# Variants of a minibinder against a DUF309 domain-containing protein

The target is a DUF309 domain-containing protein.

Target sequence: MSIYEPLYIDYLIYFNRDQDYFECHEVLEELWLERNRDSLYKGLLQIAVGLYHFRNGNLRGGTMMLQSSLDLLEPYPATTLGIELGILVQEVKAIVKQLSEPDAQSVTYRDLSIRIVDEVLEQEISRRSLELKPNIPQRRSPTRGRIYEEKMKAMDQSKS

Starting binder, the initial reference: SRRRRRRERLEEIERLLERLIAEATNPEIKRRLQAGYFYVEEMLDRLDEGDDEAVFQLLANDPAFDGADPPFLSQYEDLIDFIKKLAAQN

Predicted starting complex, target first:
């Protein structure tokens, strides 16, 4: 009998196999809400969100989200939920440090991988991977709120 | 569906903002709530276009709530919590 949530297994597959951080957020947000907003799941989903924004050129949003994930994950053991969480946290710390330097724009993006250490979890991931369709995420520039900007400008101009 | 759930959440936030804007008396709080309302309208327009990832990106870069705590919104629950905290400062 597996002790691992199906949505957590899907998160790990999207993270490690596909680097599909948008789907990582989608599945783990659902799990987070189902588990009374468990801070461990929130921290894990924030790593994916941070990498998504970093990869897509939102360095400020990426840095802030990755830092928030560190704040949430700090109290958890180095081996947690069948993964080497401590190693993952140290990798995220290194990224946040690089992105906080004056030359952050020169930092090269890289995907992370989550080390699986529990044999049962590894078996569940392997089995579920046969069912879960692969996805290759597309890079896209950060979205601007152009309609929002127009409405704010109009509102400010009407205040004479 | 996933898109329908996003729309329902954004519309709930829009209704919350409408109510809080009508009740607000502090001009700075009212302006920030109004900015949030316009930003939710942007997200709803993008969802009407079928672009769920645009909504995801807009949440992460919300200029109406710059300086928020948390400083960056990752999901709708964070946005709702921030709006309630902002309104409580009225």
């Amino acid at each position: 009998m597996s002790i691992y949530e199906p949505l957590y297994i899907d998160y790990l597959i999207y993270f490690n196999r596909d680097q599909d951080y948008f789907e990582c957020h989608e599945v783990l947000e659902e799990l987070w809400l189902e588990r009374n907003r468990d801070s461990l799941y929130k921290g894990l989903l924030q790593i994916a969100v941070g990498l998504y924004h970093f990869r897509n050129g939102n360095l400020r949003g990426g840095t802030m989200m990755l830092q928030s994930s560190l704040d949430l994950l700090e109290p958890y053991p180095a081996t947690t939920l069948g993964i080497e969480l401590g190693i993952l946290v140290q990798e995220v710390k290194a990224i946040v440090k690089q992105l906080s330097e004056p030359d952050a724009q020169s930092v090269t993006y890289r995907d992370l991988s989550i080390r699986i250490v529990d044999e049962v979890l590894e078996q569940e991931i392997s089995r579920r991977s046969l069912e879960l369709k692969p996805n290759i995420p597309q890079r896209r520039s950060p979205t601007r709120g152009r309609i929002y900007e127009e409405k704010m400008k109009a509102m400010d101009q009407s205040k004479s | 569906s996933r898109r329908r759930r996003r729309r329902e959440r954004l519309e709930e936030i829009e209704r919350l903002l409408e109510r809080l804007i009508a009740e607000a008396t502090n001009p700075e709080i009212k302006r920030r709530l109004q900015a949030g309302y316009f930003y939710v309208e942007e997200m709803l327009d993008r969802l009407d276009e079928g672009d769920d990832e645009a909504v995801f990106q807009l949440l992460a870069n919300d200029p109406a709530f710059d300086g928020a705590d948390p400083p960056f919104l990752s999901q709708y629950e964070d946005l709702i919590d921030f709006i309630k905290k902002l309104a409580a400062q009225n």

All structures and outcomes here are computed predictions, untested by experiment.

## 1. F38Y and E42D

Problem: What do F38Y and E42D, both in the binder's second helix, do to the interface?

Solution: The modelled interface improves, and this variant becomes the reference. Tyr38 stays against the target's Tyr148, Lys151 and Met152 but leaves Met155. The shorter Asp42 keeps the hydrogen bonds to the target backbone from Arg146 to Tyr148 and adds packing against Arg146. Neither replacement can be credited alone.

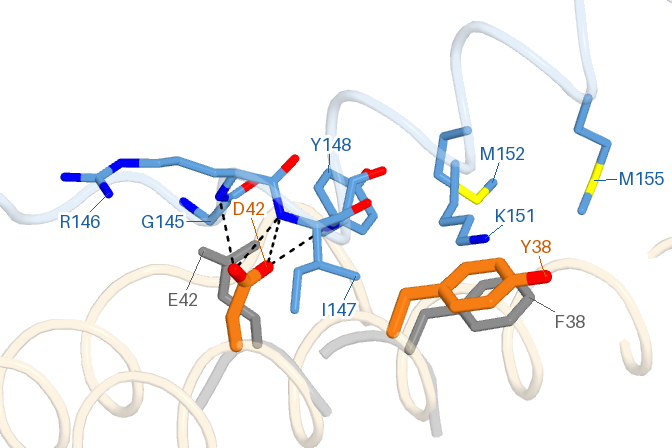
F38Y and E42D (old side chains gray, new orange) beside target residues including Arg146, Tyr148 and Met152 (blue). Here and below, any dashes link polar atoms that lie close in one sampled model; some don't hold up in repeat predictions, and the text doesn't count them.

## 2. L58V and Q75F

Problem: How do L58V in helix 3 and Q75F in the following loop fare?

Solution: Predicted affinity falls sharply, so the reference stands. Val58 scarcely reaches the target's Thr143, where leucine rested. Phe75 abandons the target's Glu29 and Trp32 for Lys42, Leu45 and Gln46. Either loss of packing could be responsible.

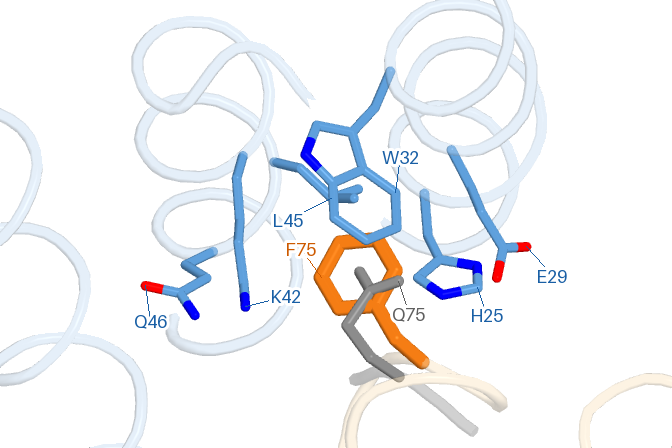
Q75F with target Glu29, Trp32, Lys42, Leu45 and Gln46.

## 3. A60T and F72Y

Problem: What follows from A60T in helix 3 and the loop replacement F72Y?

Solution: The pair is expected to enhance affinity and is carried forward. Thr60 hydrogen-bonds to the target's His53 and touches Val49. Whereas Phe72 had no stable partner, Tyr72 hydrogen-bonds to the target's Arg60 and lies against Gly61 and Met64. Both new hydroxyls may help by anchoring nonpolar packing.

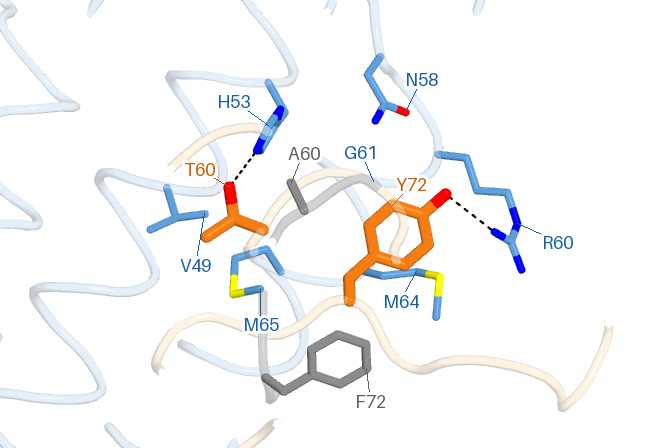
A60T and F72Y, with the old binder overlaid on the new pose, near target Val49, His53, Arg60 and Met64.

## 4. Y39A and A64Q

Problem: Does it matter if helix 2 takes Y39A and a loop takes A64Q?

Solution: The variant is predicted to be neutral and is not kept. Both old residues leaned on the target's Tyr148, which the new ones only graze, so these particular contacts seem dispensable.

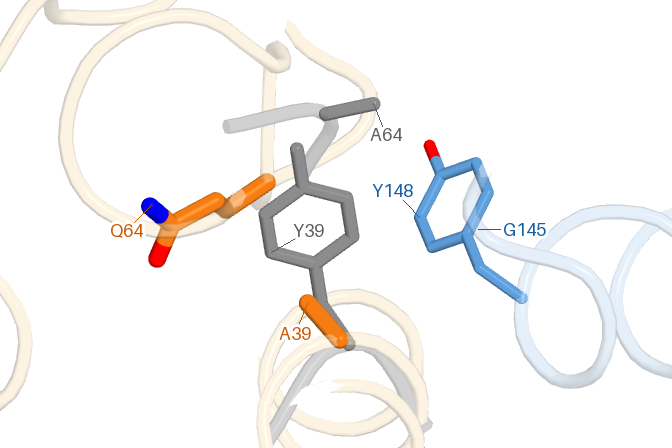
Y39A and A64Q near target Gly145 and Tyr148.

## 5. R6H and L79F

Problem: What is the effect of R6H in helix 1 with L79F in helix 4?

Solution: Predicted affinity holds about level, and the reference stays. His6 replaces a salt bridge to the target's Glu26 with a hydrogen bond, perhaps an adequate substitute. Binder position 79 has no lasting target contact either way.

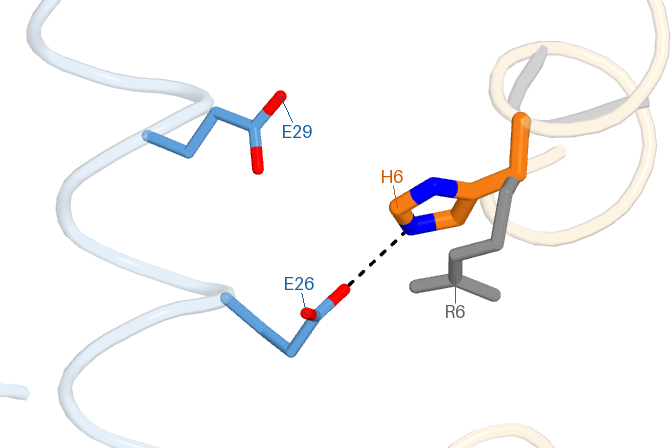
R6H beside target Glu26 and Glu29.

## 6. E41I and A64I

Problem: How does the binder respond to E41I in helix 2 and A64I in a loop?

Solution: The modelled interface is about as good as before, and neither is adopted. Ile41 touches the target's Ile147 as glutamate did, while Ile64 only brushes Tyr148. The added hydrophobic surface apparently finds little to cover.

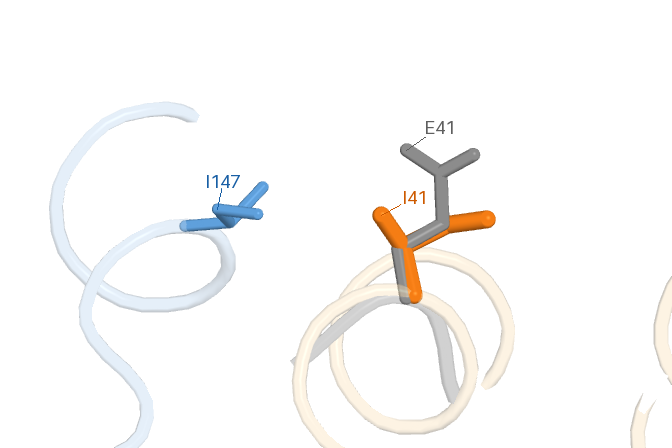
E41I next to target Ile147.

## 7. R9Y and E49N

Problem: What happens with R9Y in helix 1 and E49N in helix 2?

Solution: Expected affinity hardly moves, leaving the reference in place. Arg9 had no stable contact here, and Tyr9 merely skims the target's Leu33. Asn49 gives up a salt bridge to the target's Arg146, suggesting that this charge pair contributes little.

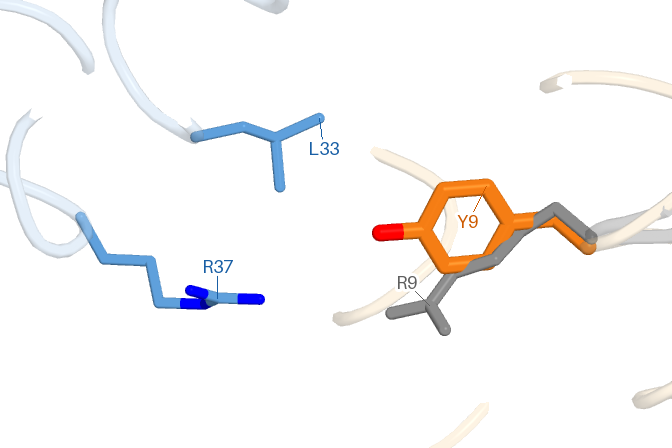
R9Y near target Leu33 and Arg37.

## 8. A35E and E53D

Problem: How do A35E in helix 2 and E53D in helix 3 affect the complex?

Solution: They are predicted to diminish binding greatly and are dropped. Glu53 lay against the target's Phe22, hydrogen-bonded to Tyr52 and formed a salt bridge with Arg140. Asp53, one carbon shorter, trades all this for the target's Gln138, so reach may matter as well as charge. Glu35 loses the target's Tyr148 and could share the blame.

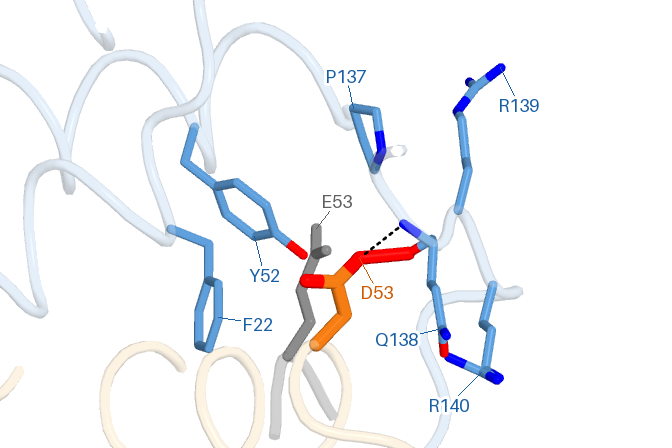
E53D among target Phe22, Tyr52, Gln138 and Arg140.

## 9. Q75T and I80R

Problem: What comes of the loop replacement Q75T with I80R in helix 4?

Solution: Predicted affinity rises, giving a new reference. Thr75 keeps the target's Trp32 and exchanges Leu45 and a hydrogen bond to Lys42 for contact with Glu29. The backbone of binder Tyr76 now hydrogen-bonds to that glutamate, so a compact residue may seat the loop better. Arg80 has no consistent target partner, though it could act indirectly.

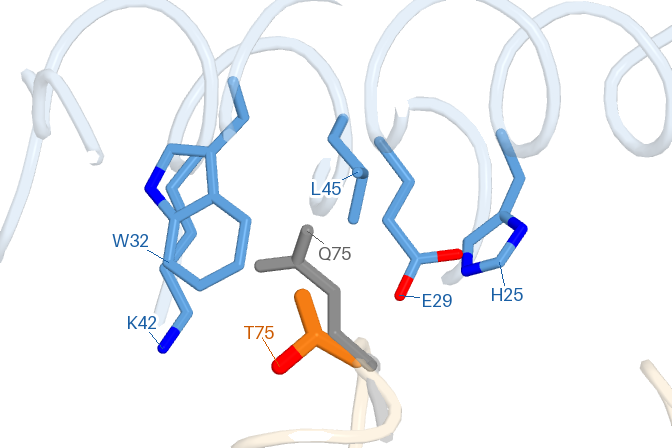
Q75T with target Glu29, Trp32, Lys42 and Leu45.

## 10. D52Q and E77F

Problem: What do D52Q in helix 3 and E77F in helix 4 bring?

Solution: The modelled interface deteriorates, and the reference remains. Phe77 lies against the target's Trp32, Leu33 and Arg37 but cannot keep glutamate's salt bridge to Arg37, which now has the binder's positive Arg80 nearby. Gln52 also largely slips off the target's Phe22. These costs may outweigh the added packing.

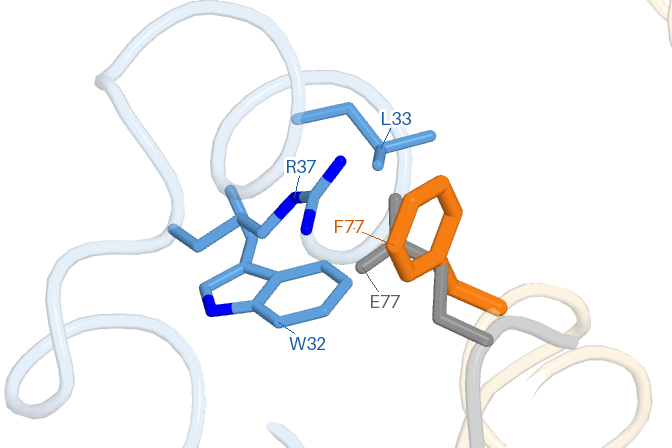
E77F beside target Trp32, Leu33 and Arg37.

## 11. R46K and N61S

Problem: Do R46K in helix 2 and N61S in helix 3 make a difference?

Solution: Little change in affinity is expected, and neither is retained. Lys46 moves from the target's like-charged Arg146 to Thr143, while binder Asp45 and Glu49 lose their salt bridges to that arginine. Ser61 forfeits a hydrogen bond to the target's Asn58 and most contact with His53. The effects may be small or may cancel.

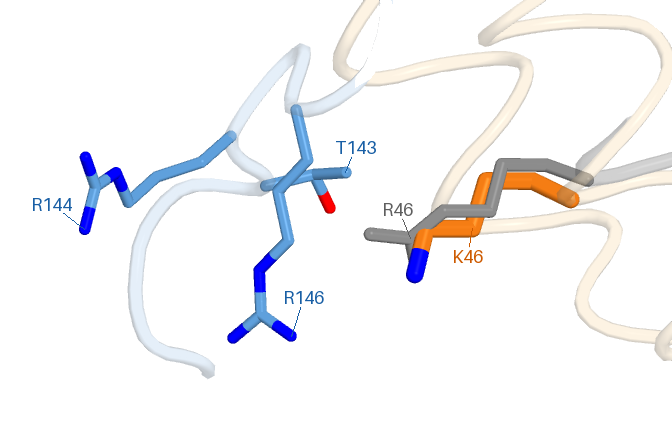
R46K near target Thr143, Arg144 and Arg146.

## 12. A35G and F56V

Problem: How does the variant with A35G in helix 2 and F56V in helix 3 compare?

Solution: It is expected to reduce affinity and is set aside. The ring of Phe56 spanned the target's Phe22, His25, Val49 and Tyr52, but valine misses Val49 and Tyr52. Gly35 lacks the methyl that met the target's Tyr148 and Met152, and glycine tends to destabilize helices. Both plausibly loosen the fit.

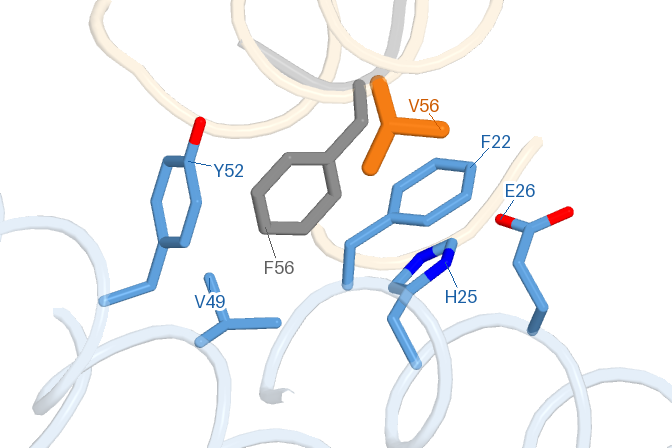
F56V among target Phe22, His25, Val49 and Tyr52.

## 13. R9I and N61S

Problem: What if N61S comes with R9I in helix 1?

Solution: Predicted binding is essentially unchanged, so the reference stands. Ile9 loses the salt bridge that Arg9 makes to target Glu29 in this reference, and Ser61 only grazes the target's His53 and Asn58. Neither polar link appears essential.

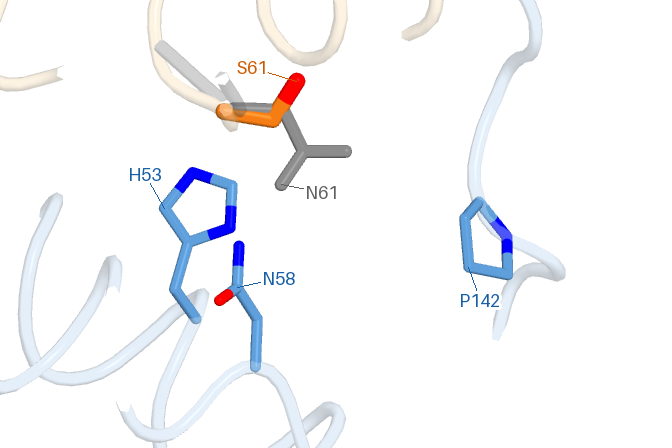
N61S beside target His53, Asn58 and Pro142.

## 14. Y39L and T75W

Problem: What results from Y39L in helix 2 and the loop replacement T75W?

Solution: The pair is predicted to be deleterious and is discarded. Leu39 mostly loses the target's Tyr148, but a similar loss was tolerated in variant 4, which casts suspicion on Trp75. It meets the target's Glu29 and Trp32 just as threonine did, so its contacts do not explain the decline.

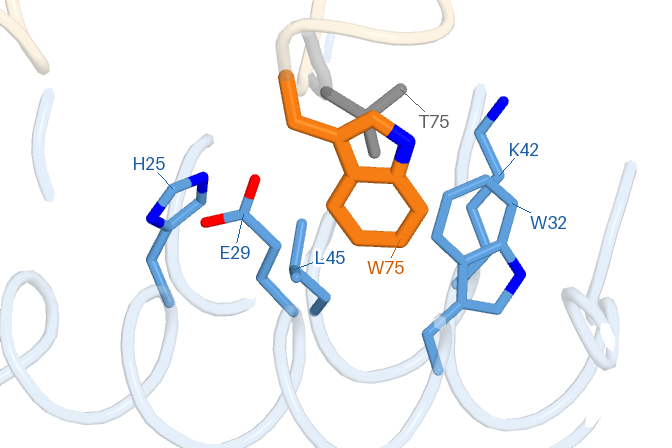
T75W with target His25, Glu29 and Trp32.

## 15. Q57F and T75W

Problem: How does T75W fare alongside Q57F in helix 3?

Solution: Predicted affinity falls steeply, and the reference stays. Trp75 adds the target's Leu33. Phe57 spreads over the target's Tyr52, His53 and Arg140 to Pro142, but sacrifices glutamine's hydrogen bonds to Tyr52 and Thr143. Since the drop exceeds that of variant 14, those bonds probably matter.

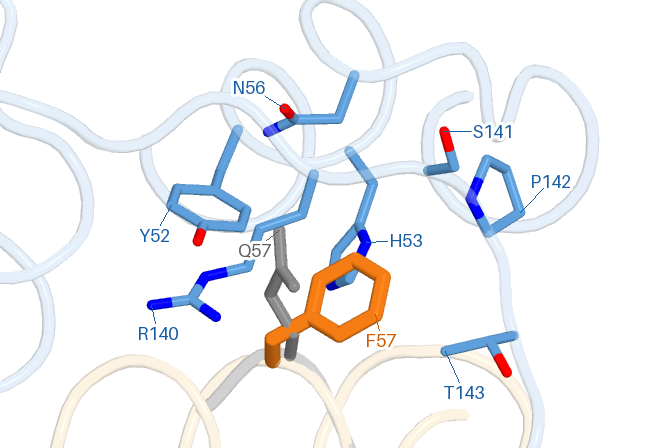
Q57F among target Tyr52, His53, Pro142 and Thr143.

## 16. N61I and D78R

Problem: What is the outcome of N61I in helix 3 with D78R in helix 4?

Solution: The modelled interface deteriorates markedly, and both are rejected. Arg78 reverses the charge that paired with the target's Lys42. Ile61 touches the target's His53, Asn58 and Pro142 without hydrogen-bonding to Asn58. The Ser61 variants tolerated losing that bond, so charge reversal is the likelier cause, though isoleucine's bulk may contribute.

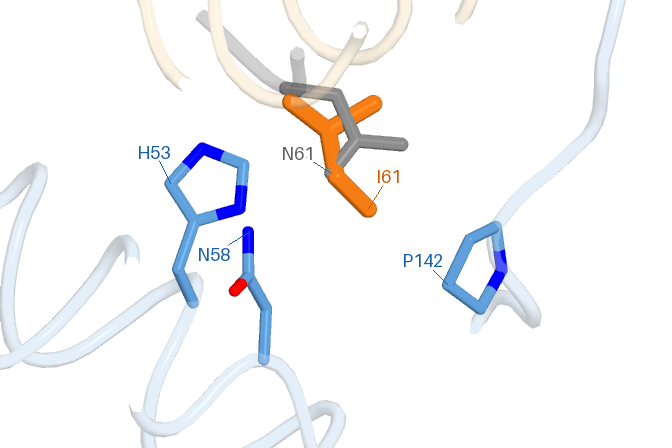
N61I near target His53, Asn58 and Pro142.

## 17. R9F and D42L

Problem: Where do R9F in helix 1 and D42L in helix 2 lead?

Solution: The variant is predicted to be neutral and is not adopted. Phe9 loses the salt bridge to target Glu29, and Leu42 lets go of the target's Gly145 to Tyr148, backbone hydrogen bonds included. New salt bridges, from binder Arg2 to target Glu26 and binder Asp62 to target Arg144, may compensate.

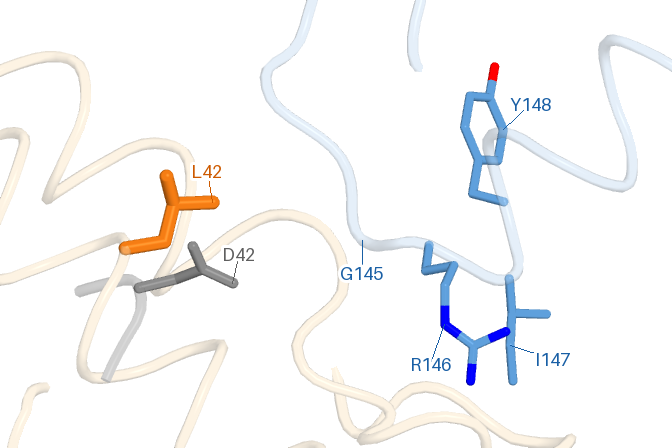
D42L beside target Gly145, Arg146, Ile147 and Tyr148.

## What does this target want from a binder?

The best design is variant 9, carrying F38Y, E42D, A60T, F72Y, Q75T and I80R. Its interface is confidently modelled and predicted to be far better than the starting one.

Final sequence: SRRRRRRERLEEIERLLERLIAEATNPEIKRRLQAGYYYVEDMLDRLDEGDDEAVFQLLTNDPAFDGADPPYLSTYEDLRDFIKKLAAQN

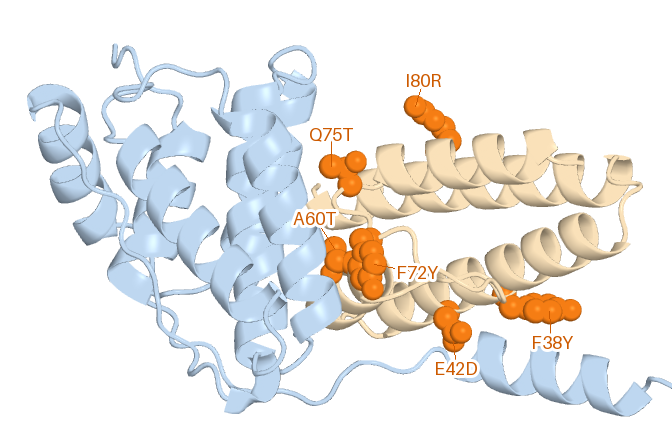
The final complex, with the target pale blue, the binder pale orange and side chains that differ from the start as orange spheres.

Because replacements came in pairs, preferences at single positions are inferences. In binder helix 3, the predictions favor a long acid at 53 for target Tyr52 and Arg140, and an aromatic ring at 56 reaching target Val49 and Tyr52. They also favor hydrogen bonding from Gln57 to target Tyr52 and Thr143, and from Thr60 to target His53.

Further along, they favor Tyr72 against target Arg60, a compact threonine at 75 beside target Glu29 and Trp32, and acids at 77 and 78 facing target Arg37 and Lys42. In helix 2, Ala35 and Tyr38 suit the target's Tyr148 and Met152. Binder positions 6, 9, 41, 42, 46, 49 and 64 appear more forgiving.

The predictions argue against aromatic bulk at binder position 75, shorter side chains at 53, 56 or 58, and trading the polar links at 57, 77 or 78 for hydrophobic surface or an opposite charge.